# Side-chain requirements of a minibinder for a DUF6129 protein

An exposed β-strand poses two chemical problems for a binder: its backbone needs hydrogen-bond partners, and the side chains around it need neighbours of matching size and polarity. On the DUF6129 domain-containing protein from Betaproteobacteria, such a strand lies among hydrophobic, hydroxyl-bearing and charged groups. All structures and binding changes here come from computational prediction, not measurement.

Target sequence: MTPERLAEVVAAVMRQESISALRGGFPDMIFTECSENDISPRLTPVAETPQALIYLITGVSGHCLEATSDMAVANGVIIASRDEDD

Starting binder, 93 residues: QYILNLKPGFTLYIDLVFLPDGDEGKDRYLILFDWEDKKEGEEEAFSLVVNAKEFEKHKKLIEKFIKFLKENKNLSVSSFKKKIKEFVKKLRQ

The binder's second strand pairs with the backbone of target Leu65 and Ala67, while its third strand reaches target Arg23 and Thr32 to Cys34. All mutations are in the binder, and each mutant is built on and compared with the baseline, the best design so far.

## The pairing strand and nearby loops

The first mutant has tyrosine in place of Phe18, which pairs with target Leu65 and Ala67 and rests against target Glu66, and serine in place of Asp21, a loop residue hydrogen-bonded to target Ser40. With these mutations, binding is predicted to weaken. Tyr18 keeps the strand contacts, but Ser21 only grazes target Arg42, so the lost loop bond may contribute.

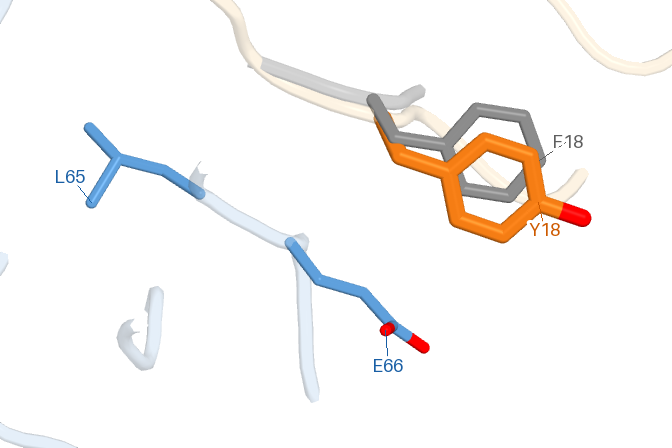
Tyrosine in place of Phe18 beside target Leu65 and Glu66, with the old side chain gray, the new one orange and target residues blue. Dashes in these pictures mark polar contacts in a single prediction; some don't hold up in repeat predictions, and the text doesn't count them.

Histidine in place of Asp15 and phenylalanine in place of Val17 alter two strand residues touching target Leu65; the aspartate also hydrogen-bonds to target Thr32. The change seems to hurt predicted binding badly. Phe17 reaches target Ile39, Ile57 and Ile78, but hydrogen bonds to target Thr32, Ser40 and Ala67 disappear. The bulkier pair may pry the strands apart.

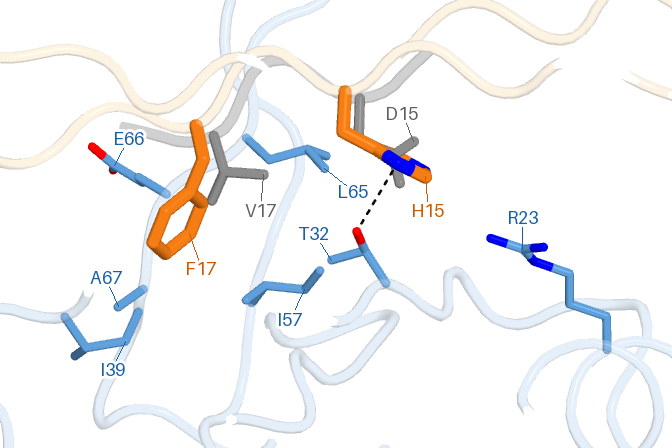
Phenylalanine in place of Val17 and histidine in place of Asp15, with target Thr32, Ile39, Ile57 and Leu65.

Phenylalanine in place of Tyr2, which lies against target His63, accompanies lysine in place of Phe18, next to target Glu66. The modelled complex is destabilized. Both new residues retain the old contacts, and although binder Phe55 leaves target Cys64, the cause is unclear.

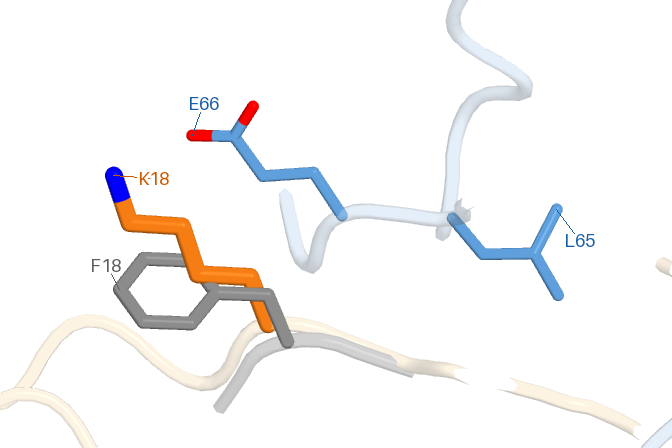
Lysine in place of Phe18, with target Leu65 and Glu66.

Glutamate in place of Phe18, again beside target Glu66, comes with isoleucine in place of Leu19, which brushes target Ile39 and Ile78. Binding is expected to weaken sharply. Ile19 remains peripheral and the backbone pairing survives, but Glu18 brings its negative charge close to target Glu66, suggesting repulsion.

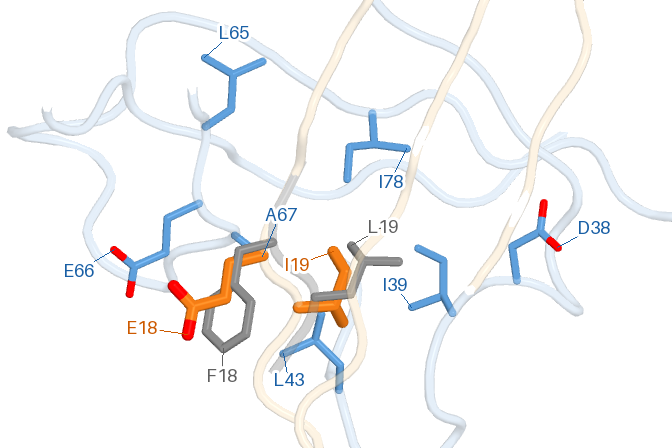
Glutamate in place of Phe18 and isoleucine in place of Leu19, with target Ile39, Glu66 and Ile78.

Asparagine in place of Gln1, which touches target Ile30 and bonds to target His63, is combined with tryptophan in place of Phe18, over target Glu66. In the prediction, this hurts greatly. Trp18 preserves the strand contacts, while the shorter Asn1 trades target Ile30 for Leu65. Either that shift or the larger ring could be responsible.

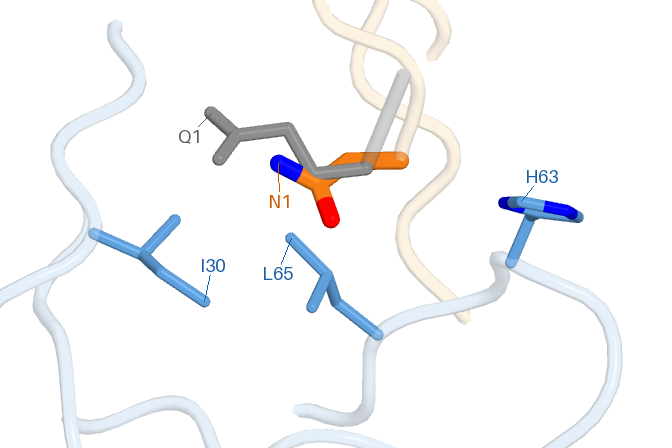
Asparagine in place of Gln1, with target Ile30, His63 and Leu65.

## The face of the binder's sheet

Aspartate in place of Val17, a neighbour of target Leu65, joins tyrosine in place of Asp34, which forms a salt bridge with target Arg23. The modelled complex is severely destabilized. No reliable binding arrangement emerges, so new contacts cannot be assigned, though burying a carboxylate among hydrophobic groups is a plausible cost.

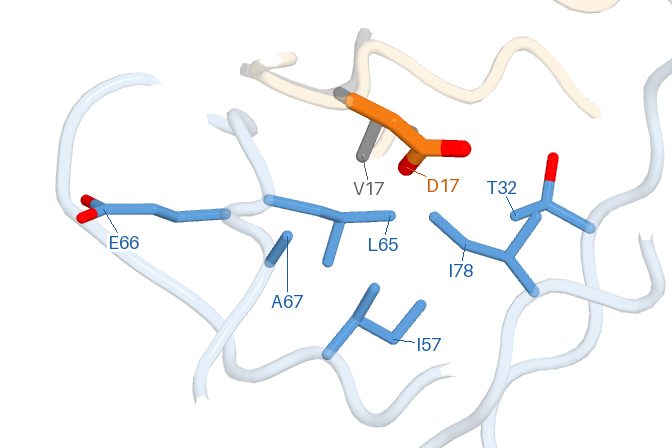
Aspartate in place of Val17, overlaid on the baseline pose, with target Ile57, Leu65 and Ile78.

The next mutant has threonine in place of Leu16, which touches target Cys64 and pairs with target Leu65, and glutamate in place of Leu32, which covers target Thr32 and Glu33. Predicted binding weakens greatly. The binder docks differently, with Thr16 making no stable contact and Glu32 meeting target Ile39 and Ser40. Losing both leucines may undermine the original fit.

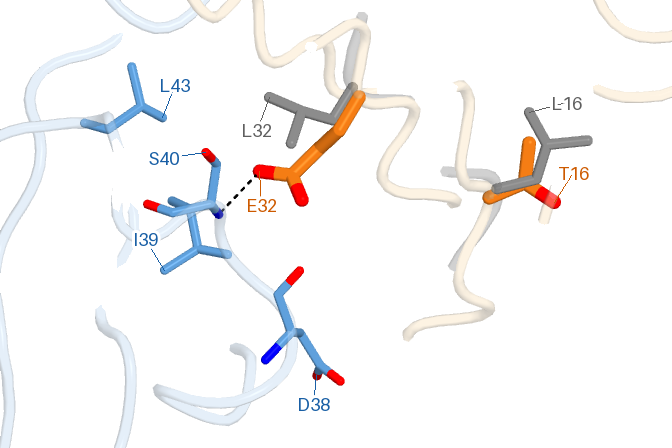
Glutamate in place of Leu32 and threonine in place of Leu16, with the old binder overlaid on the new pose near target Ile39 and Ser40.

Phenylalanine in place of Leu16 and isoleucine in place of Val17 enlarge the residues against target Cys64 and Leu65. The change seems to hurt modelled binding. Phe16 keeps its contacts and Ile17 adds target Thr32, Glu66 and Ile78, yet binder Asp15 and Glu36 lose their hydrogen bonds to target Thr32 and Ser20. The extra packing may not repay the disturbance.

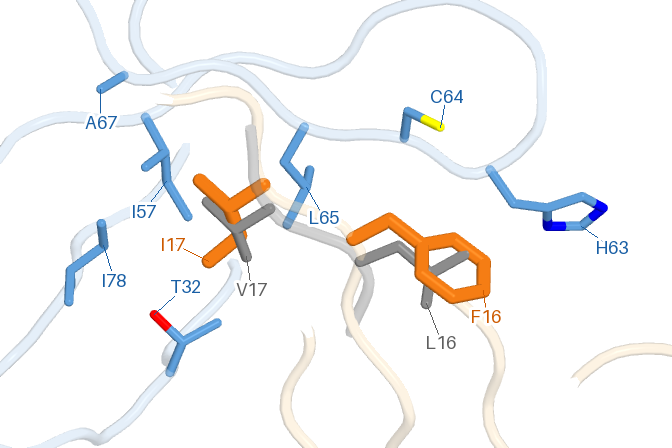
Isoleucine in place of Val17 and phenylalanine in place of Leu16, with target Thr32, Cys64, Leu65 and Ile78.

## The loops and the third strand

Isoleucine in place of Gln1, beside target Ile30, is paired with proline in place of Asp21, the partner of target Ser40. The modelled complex is strongly destabilized. Ile1 retains its backbone bonds to target His63 but leaves target Ile30, and Pro21 has no lasting contact. Proline may also constrain the loop unfavorably.

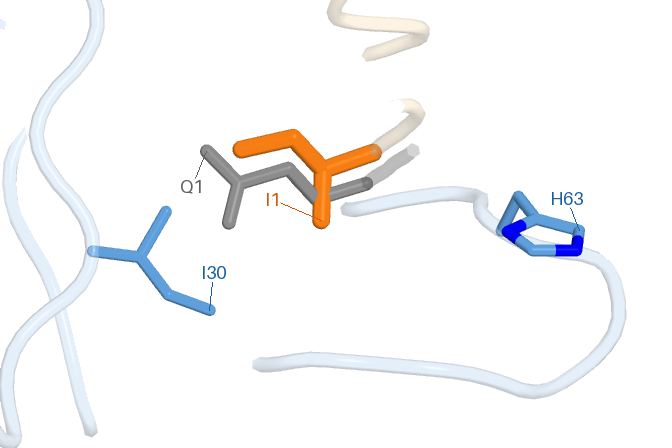
Isoleucine in place of Gln1, with target Ile30 and His63.

Phenylalanine in place of Gly22, a loop residue skimming target Arg42, comes with threonine in place of Leu32, over target Thr32 and Glu33. Binding is predicted to strengthen, and both mutations enter the baseline. Phe22 lies across target Asp38, Ile39 and Ser40, its backbone bonding to the serine, while binder Thr32 hydrogen-bonds to target Thr32. Either gain could matter. Binder Asp21 releases target Ser40 and binder Phe55 leaves target Cys64, so neither contact appears essential.

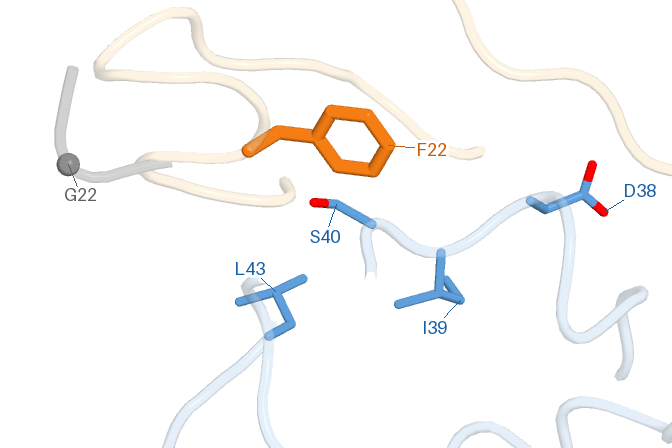
Phenylalanine in place of Gly22, with the old binder overlaid on the new pose near target Asp38, Ile39 and Ser40.

Methionine in place of Glu24, which grazes target Arg42, accompanies isoleucine in place of Lys38, which has no consistent partner. The change seems to do little to predicted binding and is not kept. Neither new residue engages further, probably because both loop positions are peripheral.

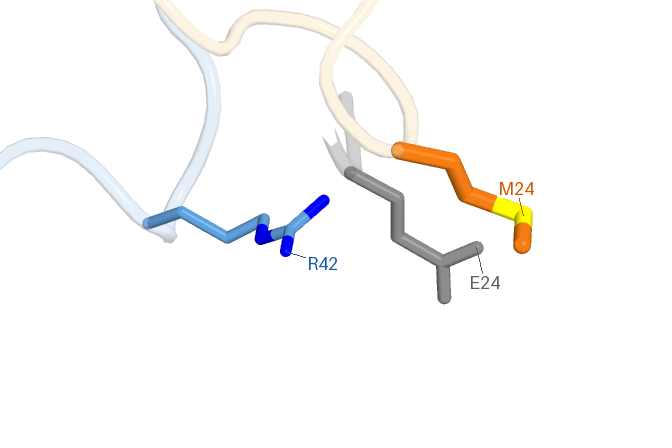
Methionine in place of Glu24, with target Arg42.

Methionine in place of Phe18, against target Glu66, joins histidine in place of Glu36, which touches target Ser20 and forms a salt bridge with target Arg23. The modelled complex is essentially unaffected, and the baseline stands. Met18 preserves the strand contacts. His36 loses the salt bridge, perhaps offset by a new hydrogen bond from binder Glu43 to target Ser20.

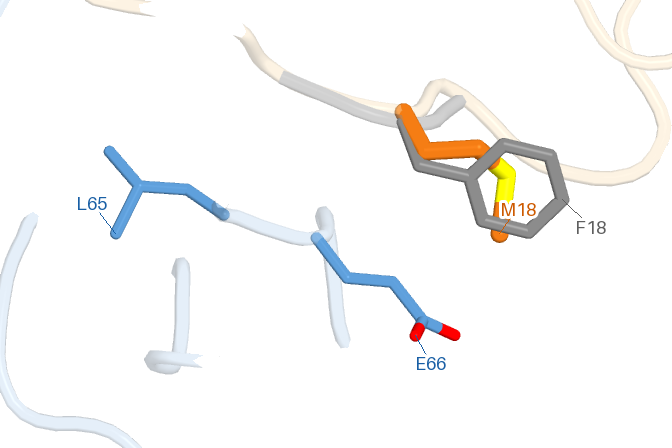
Methionine in place of Phe18, with target Leu65 and Glu66.

Tyrosine in place of Lys26, a loop residue without a stable contact, comes with asparagine in place of Asp34, which pairs with target Arg23 but sits near target Glu33. Binding is expected to strengthen, and both are carried forward. Asn34 hydrogen-bonds to the arginine and Tyr26 stays unengaged, while binder Phe55 regains target Cys64 and binder Phe22 slips off target Ile39 and Ser40. Relief of repulsion between the two carboxylates is a likely explanation, although neither mutation is tested alone.

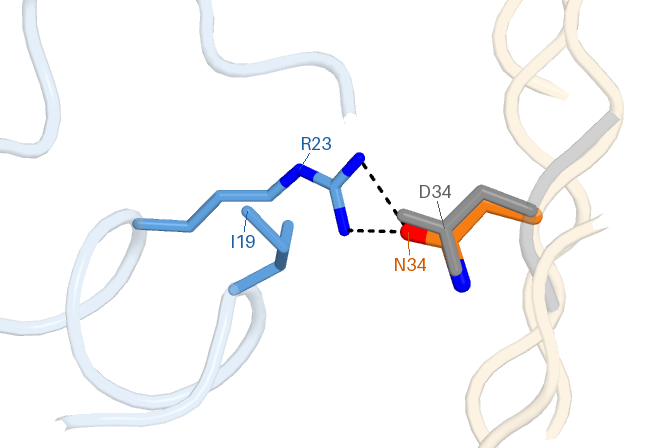
Asparagine in place of Asp34, with target Ile19 and Arg23.

## The hydrophobic centre

Isoleucine in place of Val17, now touching target Leu65 and Glu66, is combined with tryptophan in place of Tyr29, a third-strand residue with no regular partner. Predicted binding hardly changes, and neither is retained. Ile17 extends to target Thr32, Ile57 and Ile78, and Trp29 meets target Cys64 as binder Phe55 leaves it. Valine may already fill its space adequately.

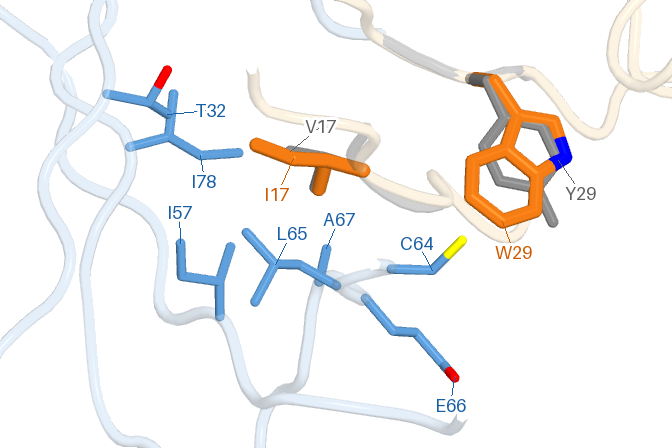
Isoleucine in place of Val17 and tryptophan in place of Tyr29, with target Ile57, Cys64, Leu65 and Ile78.

Lysine in place of Leu16, on target Cys64, accompanies tyrosine in place of Leu30, which contacts target Cys34, Asp38 and Ile78. The modelled complex is greatly destabilized. Lys16 keeps the strand contacts. Tyr30 bonds to the backbone of target Glu33 and Cys34 but leaves target Asp38 and Ile78, and the bond between binder Thr32 and target Thr32 breaks. Added charge and bulk may both suit this region poorly.

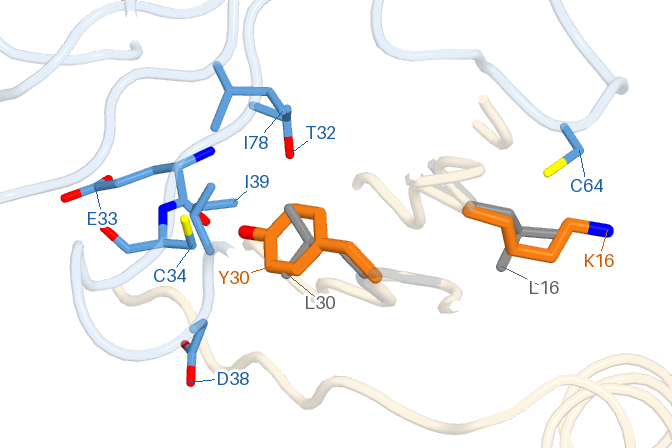
Tyrosine in place of Leu30 and lysine in place of Leu16, with target Glu33, Cys34, Cys64 and Ile78.

## The polar edge at the target helix

Leucine in place of Asp15 and tryptophan in place of Asn34 alter the hydrogen-bond partners of target Thr32 and Arg23. The change seems to hurt computed binding severely. Leu15 still touches target Thr32 and Leu65, and Trp34 lies against target Ile19, Arg23 and Glu33, but both hydrogen bonds and the salt bridge from binder Glu36 vanish. Packing apparently cannot replace these polar contacts.

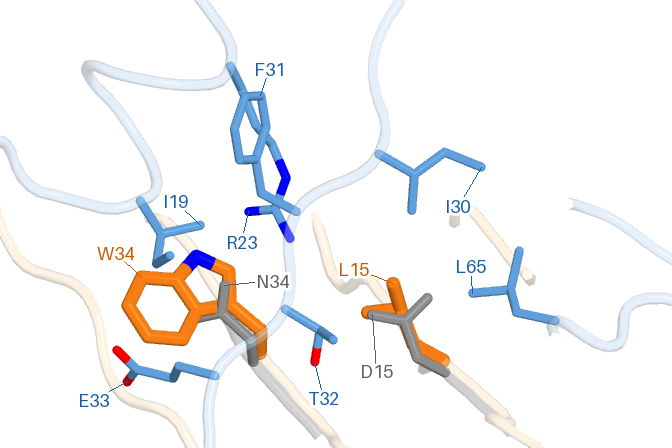
Leucine in place of Asp15 and tryptophan in place of Asn34, with target Ile19, Arg23, Thr32 and Glu33.

Histidine in place of Asn34, bonded to target Arg23, joins leucine in place of Glu43, a fourth-strand residue bonded to target Ser18. The modelled complex is destabilized. His34 keeps its hydrogen bond, whereas Leu43 merely rests on target Ser20. The lost serine bond or the larger ring may account for the decline.

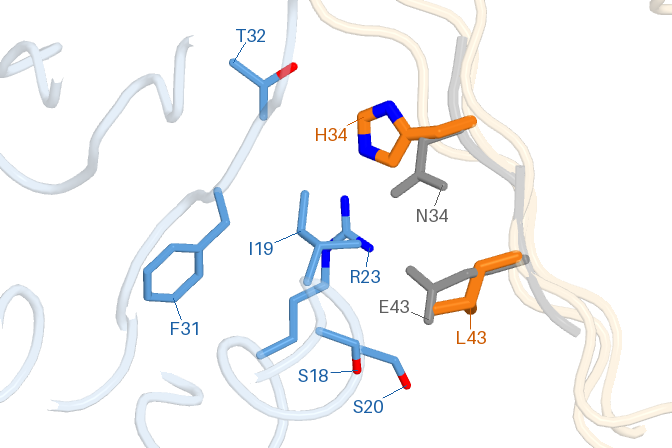
Histidine in place of Asn34 and leucine in place of Glu43, with target Ser18, Ser20 and Arg23.

## The interface as a whole

The best design has phenylalanine in place of Gly22, tyrosine in place of Lys26, threonine in place of Leu32 and asparagine in place of Asp34. Its interface is confidently modelled, and it is predicted to bind far better than the starting binder.

Best design: QYILNLKPGFTLYIDLVFLPDFDEGYDRYLITFNWEDKKEGEEEAFSLVVNAKEFEKHKKLIEKFIKFLKENKNLSVSSFKKKIKEFVKKLRQ

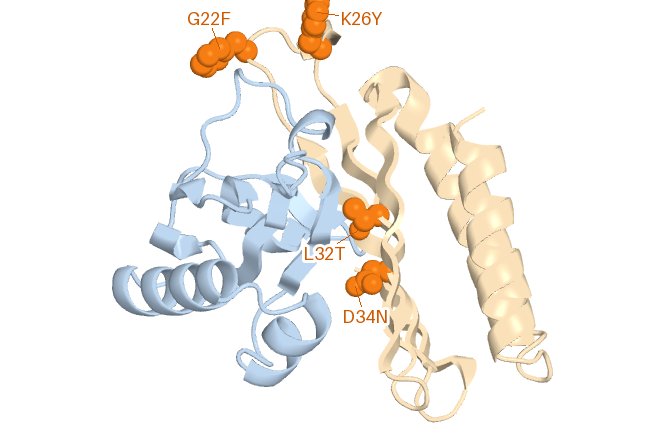
The whole final complex, with the target pale blue, the binder pale orange and side chains that differ from the start as orange spheres.

The predictions favor a binder whose residues 16 to 18 pair with the backbone of target Leu65 and Ala67, with moderately sized aliphatic side chains at binder positions 16, 17 and 30. Phenylalanine suits binder position 18, where methionine also appears tolerated. Around this centre they favor compact polar groups: binder Asp15 and Thr32 for target Thr32, and neutral binder Asn34 between target Arg23 and Glu33. Binder Gln1 and Glu43 seem worth keeping at the edges. The roles of binder Phe22 and Tyr26 are less certain, since neither is among the firm contacts of the final interface.

The predictions disfavor charge at binder positions 16 to 18, large rings at 16, 17, 30 or 34, and exchanging the hydrogen bonds at 15 and 34 for extra packing. Because every mutant carries paired mutations, each of these preferences remains an inference.